An arginine-rich surface interspersed with aromatic and aliphatic side chains poses a chemical problem: a binder must cover the greasy parts without stranding the charged ones. Such a site on a DUF3024 family protein from Comamonadaceae was the target for this nanobody. All structures and binding effects here were computed, not measured in a laboratory.

Target: MAFSEFEVRRIIKVVAGFVEKRRPPAYVRDQLDLMFSIEGQSVLLRQKRRLMDGEVIERPFAKATWVKTQQVWKLYWQRADLKWHSYEPAAAVSTIEAFCDVVDKDLYRCFWG

Starting nanobody: QVQLVESGGGLVQPGGSLRLSCAASGITGTILVMGWYRQAPGKQRELVARSPRGGSPEYADSVKGRFTISRDNDKSTVYLQMNSLKPEDTAVYYCNIVEAPRGGPRWRESWGQGTQVTVSS

Here is the predicted structure of the unmutated complex.
């Protein structure tokens, strides 16, 4: 709702391409898959996993929040406490593409583990 | 790092049997899928059988009823029992796993070096 229709389309194009690049093969996706969501001013990367007991859970692992006054995406990751923490090595980036690049490279193993 | 060691390949007459084994080491997380693929000379690598965690095995049509995949989750080992072997089963057989390392959305695909199966008179 906070993004224009054009902004949403652009964000979806970029982030969906990144998610498709990192998704496991189709035959694995019942066990583990990757997806994203747009929630207000935030883009969340999410994992979907089947647990040992058969329960399926969804858990976010990366977040970028657009701060309009500063014209940046603030980046967050989840620690073991399952709370969002600022991603200090690159606390803000200027583009959604840069968010995806930071997550892809994961220089400090914060996002992918 | 993950290492896959295949064994059990060899030369066998048509109608014979072989049992392939693949032992995985260096696994740090959950094994999501284990499987066997094969590649004959001049052909693309093809699925033979795969065994997802907690699900039913999947087989290529050409091997249904003759091959049986099984896995020992405690030992991170997958087996392929091959019965009623035919010359067209001649190929290098590759073990494959897909795992999710601990704590993250990360997944990894690993392959063995392959073991030769030759079915000939």
């Amino acid at each position: 709702m906070a993004f224009s229709e054009f902004e949403v389309r652009r964000i979806i194009k970029v982030v969906a391409g990144f998610v498709e690049k990192r998704r496991p093969p189709a035959y694995v996706r019942d066990q583990l898959d990757l997806m994203f969501s747009i929630e207000g001013q935030s883009v969340l990367l999410r994992q979907k996993r089947r647990l040992m007991d058969g329960e399926v859970i969804e858990r976010p692992f990366a977040k970028a929040t657009w701060v309009k006054t500063q014209q940046v995406w603030k980046l967050y990751w989840q620690r073991a406490d399952l709370k969002w923490h600022s991603y200090e090595p690159a606390a803000a980036v200027s583009t959604i593409e840069a968010f995806c690049d930071v997550v892809d490279k994961d220089l400090y193993r914060c996002f992918w583990g | 790092q993950v290492q896959l060691v295949e064994s059990g390949g060899g030369l066998v007459q048509p109608g014979g049997s072989l049992r392939l084994s693949c032992a995985a080491s260096g696994i740090t997380g959950t094994i999501l899928v284990m499987g066997w693929y094969r590649q004959a000379p001049g052909k693309q690598r093809e699925l033979v059988a795969r065994s997802p965690r907690g699900g039913s095995p999947e087989y290529a049509d050409s091997v249904k009823g003759r091959f049986t995949i099984s896995r020992d989750n405690d030992k991170s080992t997958v087996y392929l029992q091959m019965n009623s072997l035919k010359p067209e089963d001649t190929a290098v057989y590759y073990c494959n796993i897909v795992e999710a390392p601990r704590g993250g959305p990360r997944w990894r695909e690993s392959w063995g070096q392959g073991t030769q199966v030759t079915v000939s008179s």

Numbering runs sequentially along each chain, not by an antibody scheme. Each mutant was made from and compared with the template, the best design up to that point. Residues belong to the binder unless assigned to the target.

## Mutant 1: P105Y, R106K

The CDR3 substitutions P105Y and R106K were predicted to underperform the template. Y105 touched target Q47, F61 and W112, as proline had. K106 stayed against target W112, trading one like-charged target neighbor, R109, for another, R22. Binder L32 left target V28, but these small shifts did not clearly explain the decline.

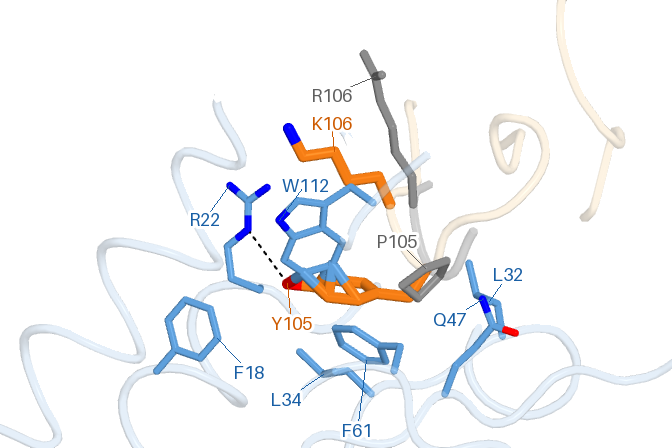
P105Y and R106K near target Q47, F61 and W112, with old side chains gray, new ones orange and target residues blue. In every panel, a dashed line is a polar contact in that particular model; only those that persist from model to model count as bonds in the text.

## Mutant 2: R53I, P101A, R102P

R53I in CDR2, with P101A and R102P in CDR3, was expected to strengthen the complex. Isoleucine gave up arginine's side-chain hydrogen bonds but kept the backbone bond to target Q31 and packed against target Q31, L51 and M52, plausibly suiting that partly greasy patch. A101, unlike proline, engaged target R49 through its backbone and touched target G113; P102 only grazed target R49. All three were carried forward, their contributions unresolved.

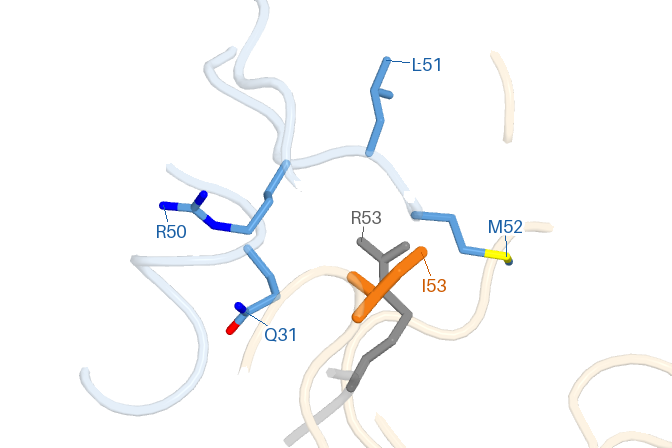
R53I beside target Q31, L51 and M52.

## Mutant 3: G54Y, V98S, A100L

With G54Y, V98S and A100L, predicted affinity fell sharply. Y54 settled against target R50, L51 and M52 and took over the backbone bond to target Q31, while I53 lost target Q31 and L51, suggesting competition for one patch. In CDR3, L100 added packing, but S98 exchanged valine's nonpolar contact with target Y27 and V28 for a hydrogen bond to that tyrosine.

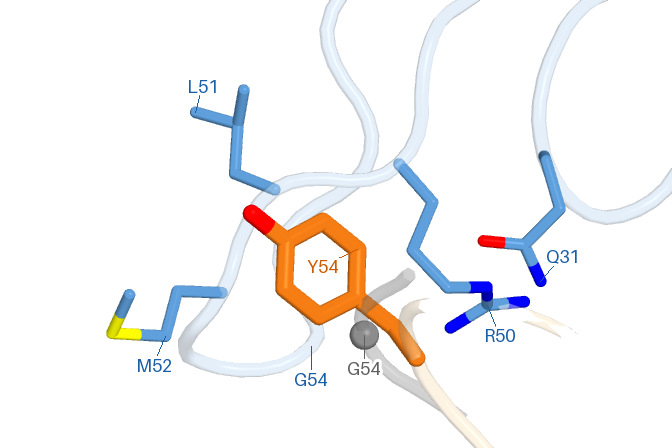
G54Y near target R50, L51 and M52.

## Mutant 4: L32S, I53H, G104A

The binder bearing L32S, I53H and G104A performed far below the template in the model. Serine in CDR1 no longer reached target L32. H53 hydrogen-bonded to the backbone of target M52 but lost the packing on target Q31 and L51. A104 retained glycine's backbone bond to target R49. Reduced hydrophobic contact was a plausible cost.

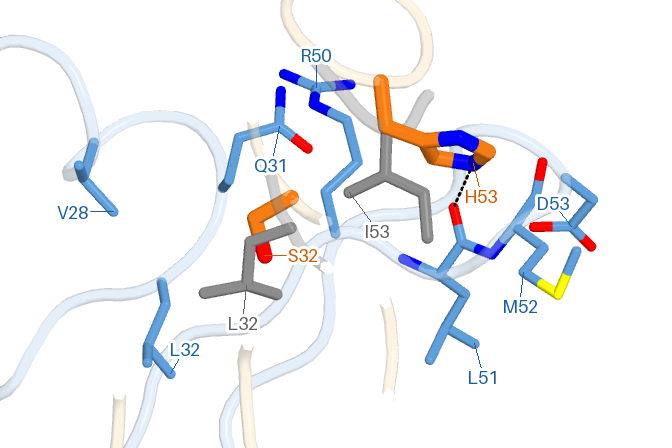
I53H and L32S near target Q31, L32 and M52.

## Mutant 5: E99T, R106G

Computationally, the binder carrying E99T and R106G bound less favorably than the template. Neither residue at position 99 touched the target consistently. G106 preserved the main-chain bond with target W112 but lost arginine's packing there and its bond to target G113. Farther away, P52 and I53 both disengaged from target Q31.

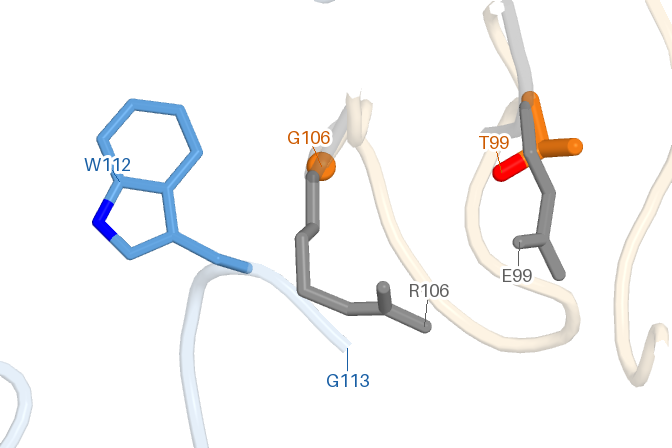
R106G and E99T, with target W112 and G113.

## Mutant 6: P52N, A101Y

P52N and A101Y together ranked far below the template in the predictions. N52 touched target Q31 as proline had, although neighboring I53 lost packing. Y101 forfeited alanine's backbone bond to target R49 and contact with target G113, perhaps because the ring lacked room.

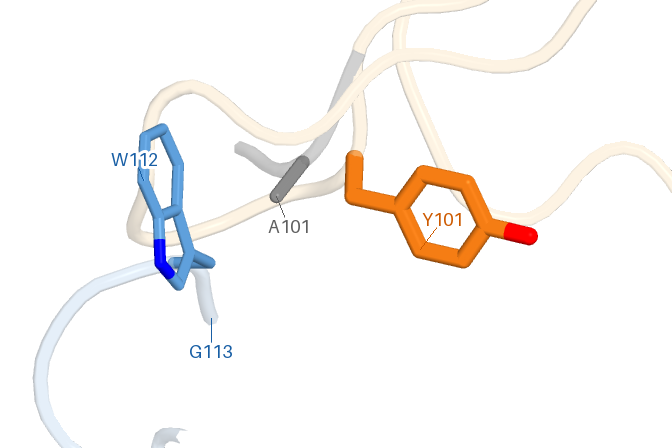
A101Y near target W112 and G113.

## Mutant 7: A100V, G103R

A100V and G103R were expected to tighten binding. Valine packed against target L32 and R49, which alanine had only brushed. R103 kept glycine's backbone bond to target Q47, added one to target R49 and reached target A80. The gain probably reflected packing and backbone bonding, since no salt bridge appeared. Both entered the template.

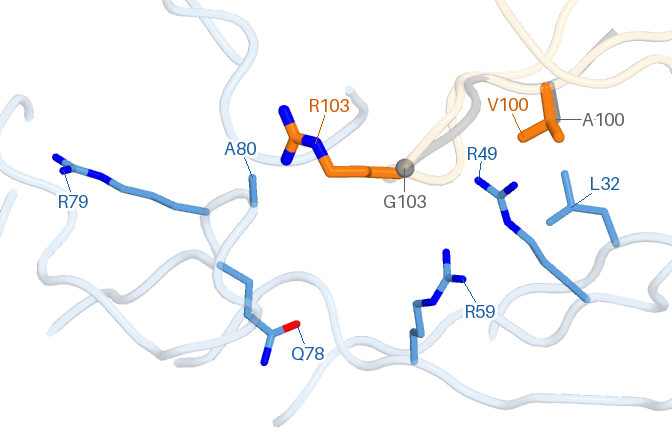
G103R and A100V near target L32, R49 and A80.

## Mutant 8: G54S, V100M, P105D

Modelled affinity dropped steeply with G54S, V100M and P105D. M100 kept valine's partners, but D105 abandoned target L34, Q47 and F61 while gaining a backbone bond to target R22. A carboxylate presumably suited that largely nonpolar surface poorly. S54, like Y54 earlier, acquired the backbone bond to target Q31 as I53 lost it.

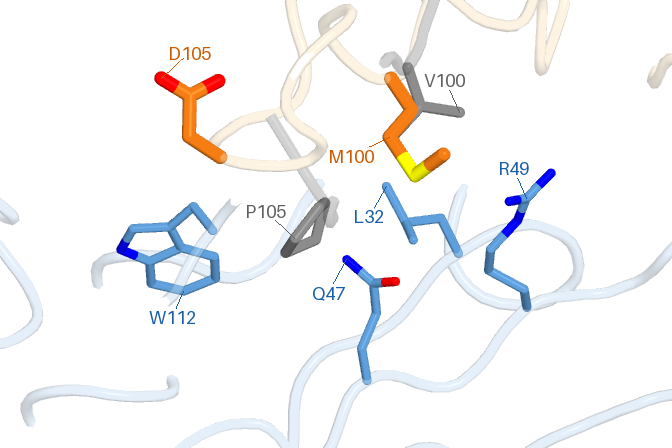
P105D and V100M near target L32, Q47, R49 and W112, with the old binder superimposed on the new pose.

## Mutant 9: T30V, L32F

The binder with T30V and L32F in CDR1 was predicted to fare much worse than the template. V30 lost threonine's faint contact with target R49. F32 kept leucine's partners and reached target R50, but P52 and I53 came away from target Q31. The larger ring may have displaced CDR2.

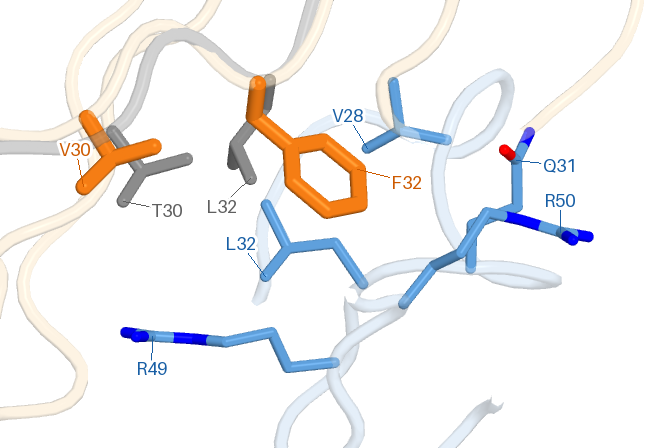
L32F and T30V near target Q31, L32, R49 and R50.

## Mutant 10: V33D, R50K

In the calculations, V33D and R50K made binding less favorable. D33 lost valine's light touch on target Y27, and K50 bonded to that tyrosine's backbone instead of packing against it as arginine had. V98 also left it, suggesting that the target's aromatic ring had lost useful cover.

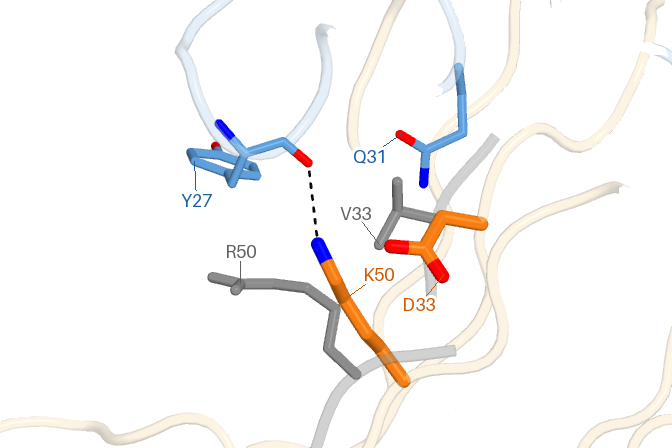
R50K and V33D beside target Y27 and Q31.

## Mutant 11: G54K, A101F

G54K with A101F was predicted to underperform the template. K54 merely skimmed target M52, and I53 again lost its backbone bond to target Q31. F101 retained the bond to target R49 but, like tyrosine, lost target G113, consistent with a preference for a small residue there.

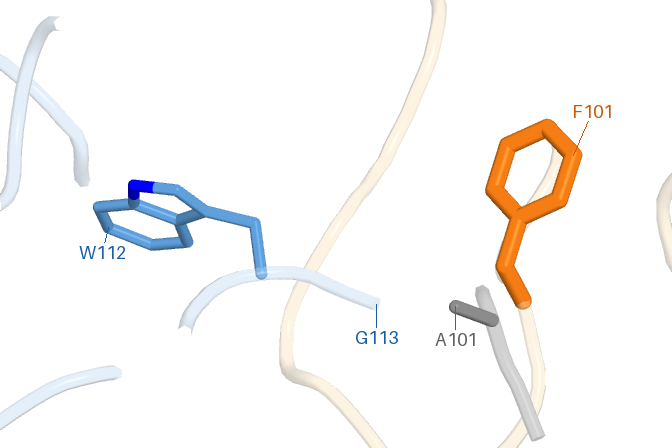
A101F near target W112 and G113.

## Mutant 12: L32Y, I53Q

L32Y and I53Q were expected to weaken the complex. Y32 touched target V28 in place of target L32. Q53 made no lasting contact, giving up isoleucine's backbone bond and its packing on target Q31, L51 and M52. A flexible amide seemed a poor replacement for the branched hydrocarbon.

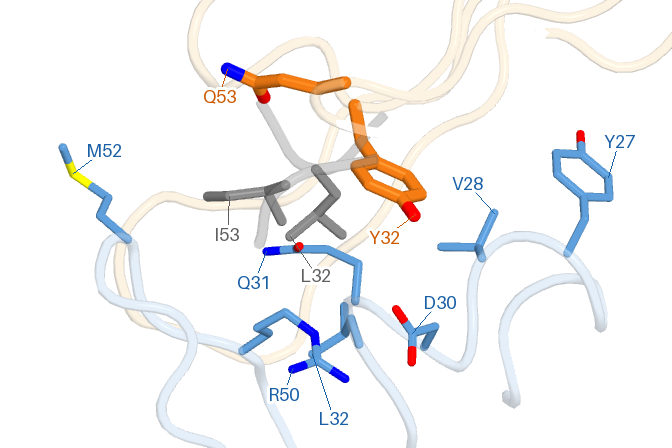
L32Y and I53Q near target V28, Q31, L32 and M52.

## Mutant 13: V33I, R106G

With V33I and R106G, predicted affinity stayed about level, and the template was kept. I33 packed against target Y27 and V28, where valine had made little contact. G106 lost arginine's salt bridge to target D106 and packing on target W112, but also escaped the like charge of target R22. Gains may have offset losses, so this did not show that arginine was dispensable.

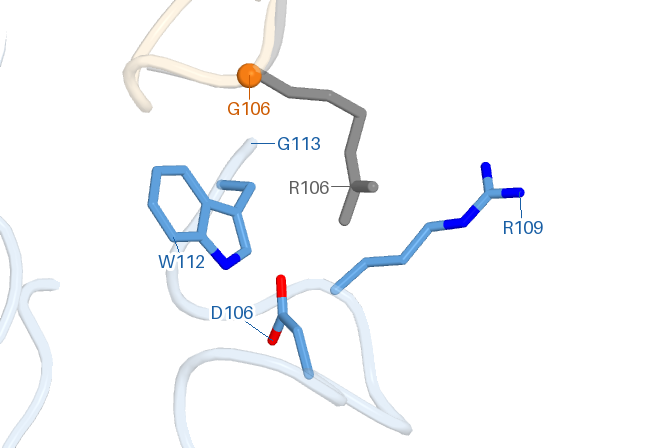
R106G near target D106, R109, W112 and G113.

## Mutant 14: T30I, G55R

The binder bearing T30I and G55R outperformed the template in the model. I30 only grazed target R49, like threonine. In CDR2, where glycine had made no stable contact, R55 formed a salt bridge with target D30 and lay against target R50 despite their like charges. N96 and R103 also gained hydrogen bonds, to target Y27 and R79 respectively. The salt bridge was a likely contributor, though not tested alone, and both substitutions were kept.

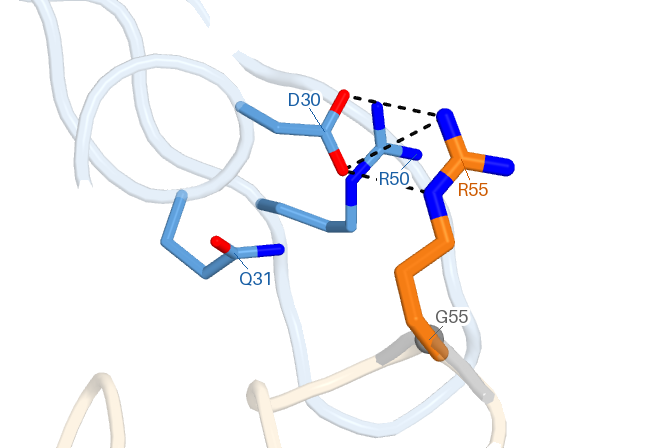
G55R beside target D30, Q31 and R50.

## Mutant 15: P52G, V100I, P105G

Computationally, P52G, V100I and P105G made binding far less favorable. I100 kept valine's partners, but G52 barely reached target Q31. G105 surrendered all of proline's packing on target L34, Q47, F61 and W112 for a backbone bond, and A101 detached. Removing the prolines probably cost both contact surface and loop rigidity.

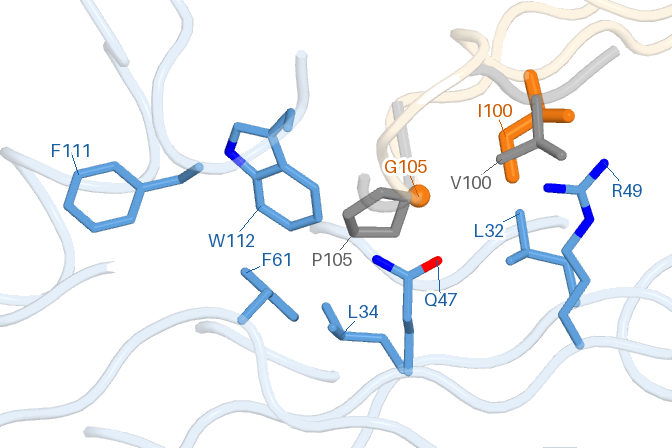
P105G and V100I near target L34, R49, F61 and W112.

## Mutant 16: R55Y, P102G

R55Y and P102G fell short of the template in the predictions. Y55 packed on target D30 and Q31 and hydrogen-bonded to target R50, but could not replace the salt bridge. G102 kept proline's backbone bond to target R49. P52 and I53 lost packing, so charge may not have been the only cost.

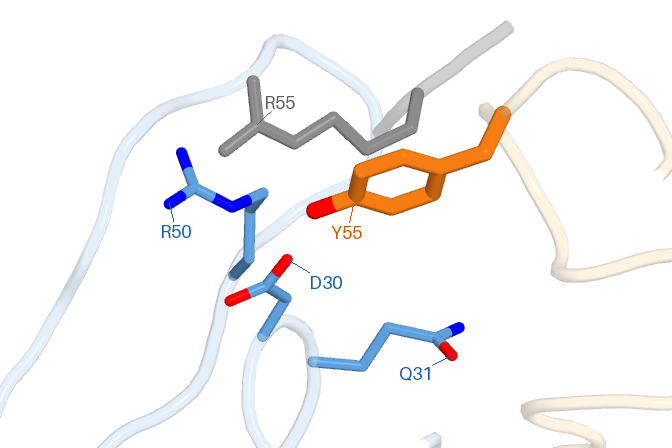
R55Y beside target D30, Q31 and R50.

## What the target favored

The best design was mutant 14, carrying T30I, R53I, G55R, A100V, P101A, R102P and G103R. It was predicted to bind far better than the starting nanobody, with a confidently modelled interface.

Final nanobody: QVQLVESGGGLVQPGGSLRLSCAASGITGIILVMGWYRQAPGKQRELVARSPIGRSPEYADSVKGRFTISRDNDKSTVYLQMNSLKPEDTAVYYCNIVEVAPRGPRWRESWGQGTQVTVSS

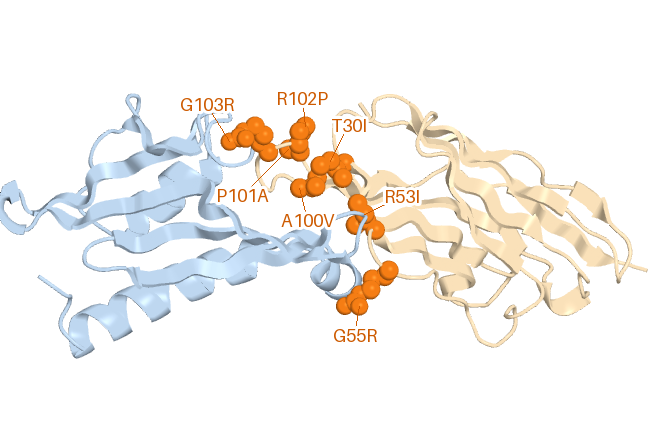
The final complex, with the target pale blue, the binder pale orange and side chains differing from the start as orange spheres.

Because substitutions came in groups, preferences at single positions remained inferences. Around the target's helical Y27, V28 and Q31, the predictions favored compact nonpolar side chains: L32, V33, P52, I53 and V98, with R50 covering the tyrosine. I53 also covered target L51 and M52, while R55 supplied a positive charge for target D30.

In CDR3, they favored V100 against target L32 and R49, a small A101, and backbone hydrogen bonds from residues 101 to 104 to target R49. P105 covered target L34, F61 and W112, with R106 alongside. W107, never varied, lay against target R23, P24, P25 and L32.

The predictions disfavored mutants with aromatic residues at 32 or 101, polar residues at 53, aspartate at 33, or replacements for G54, P52 or P105. Above all, they favored keeping I53 seated against target Q31, a contact that many weaker mutants eroded even while making new ones elsewhere.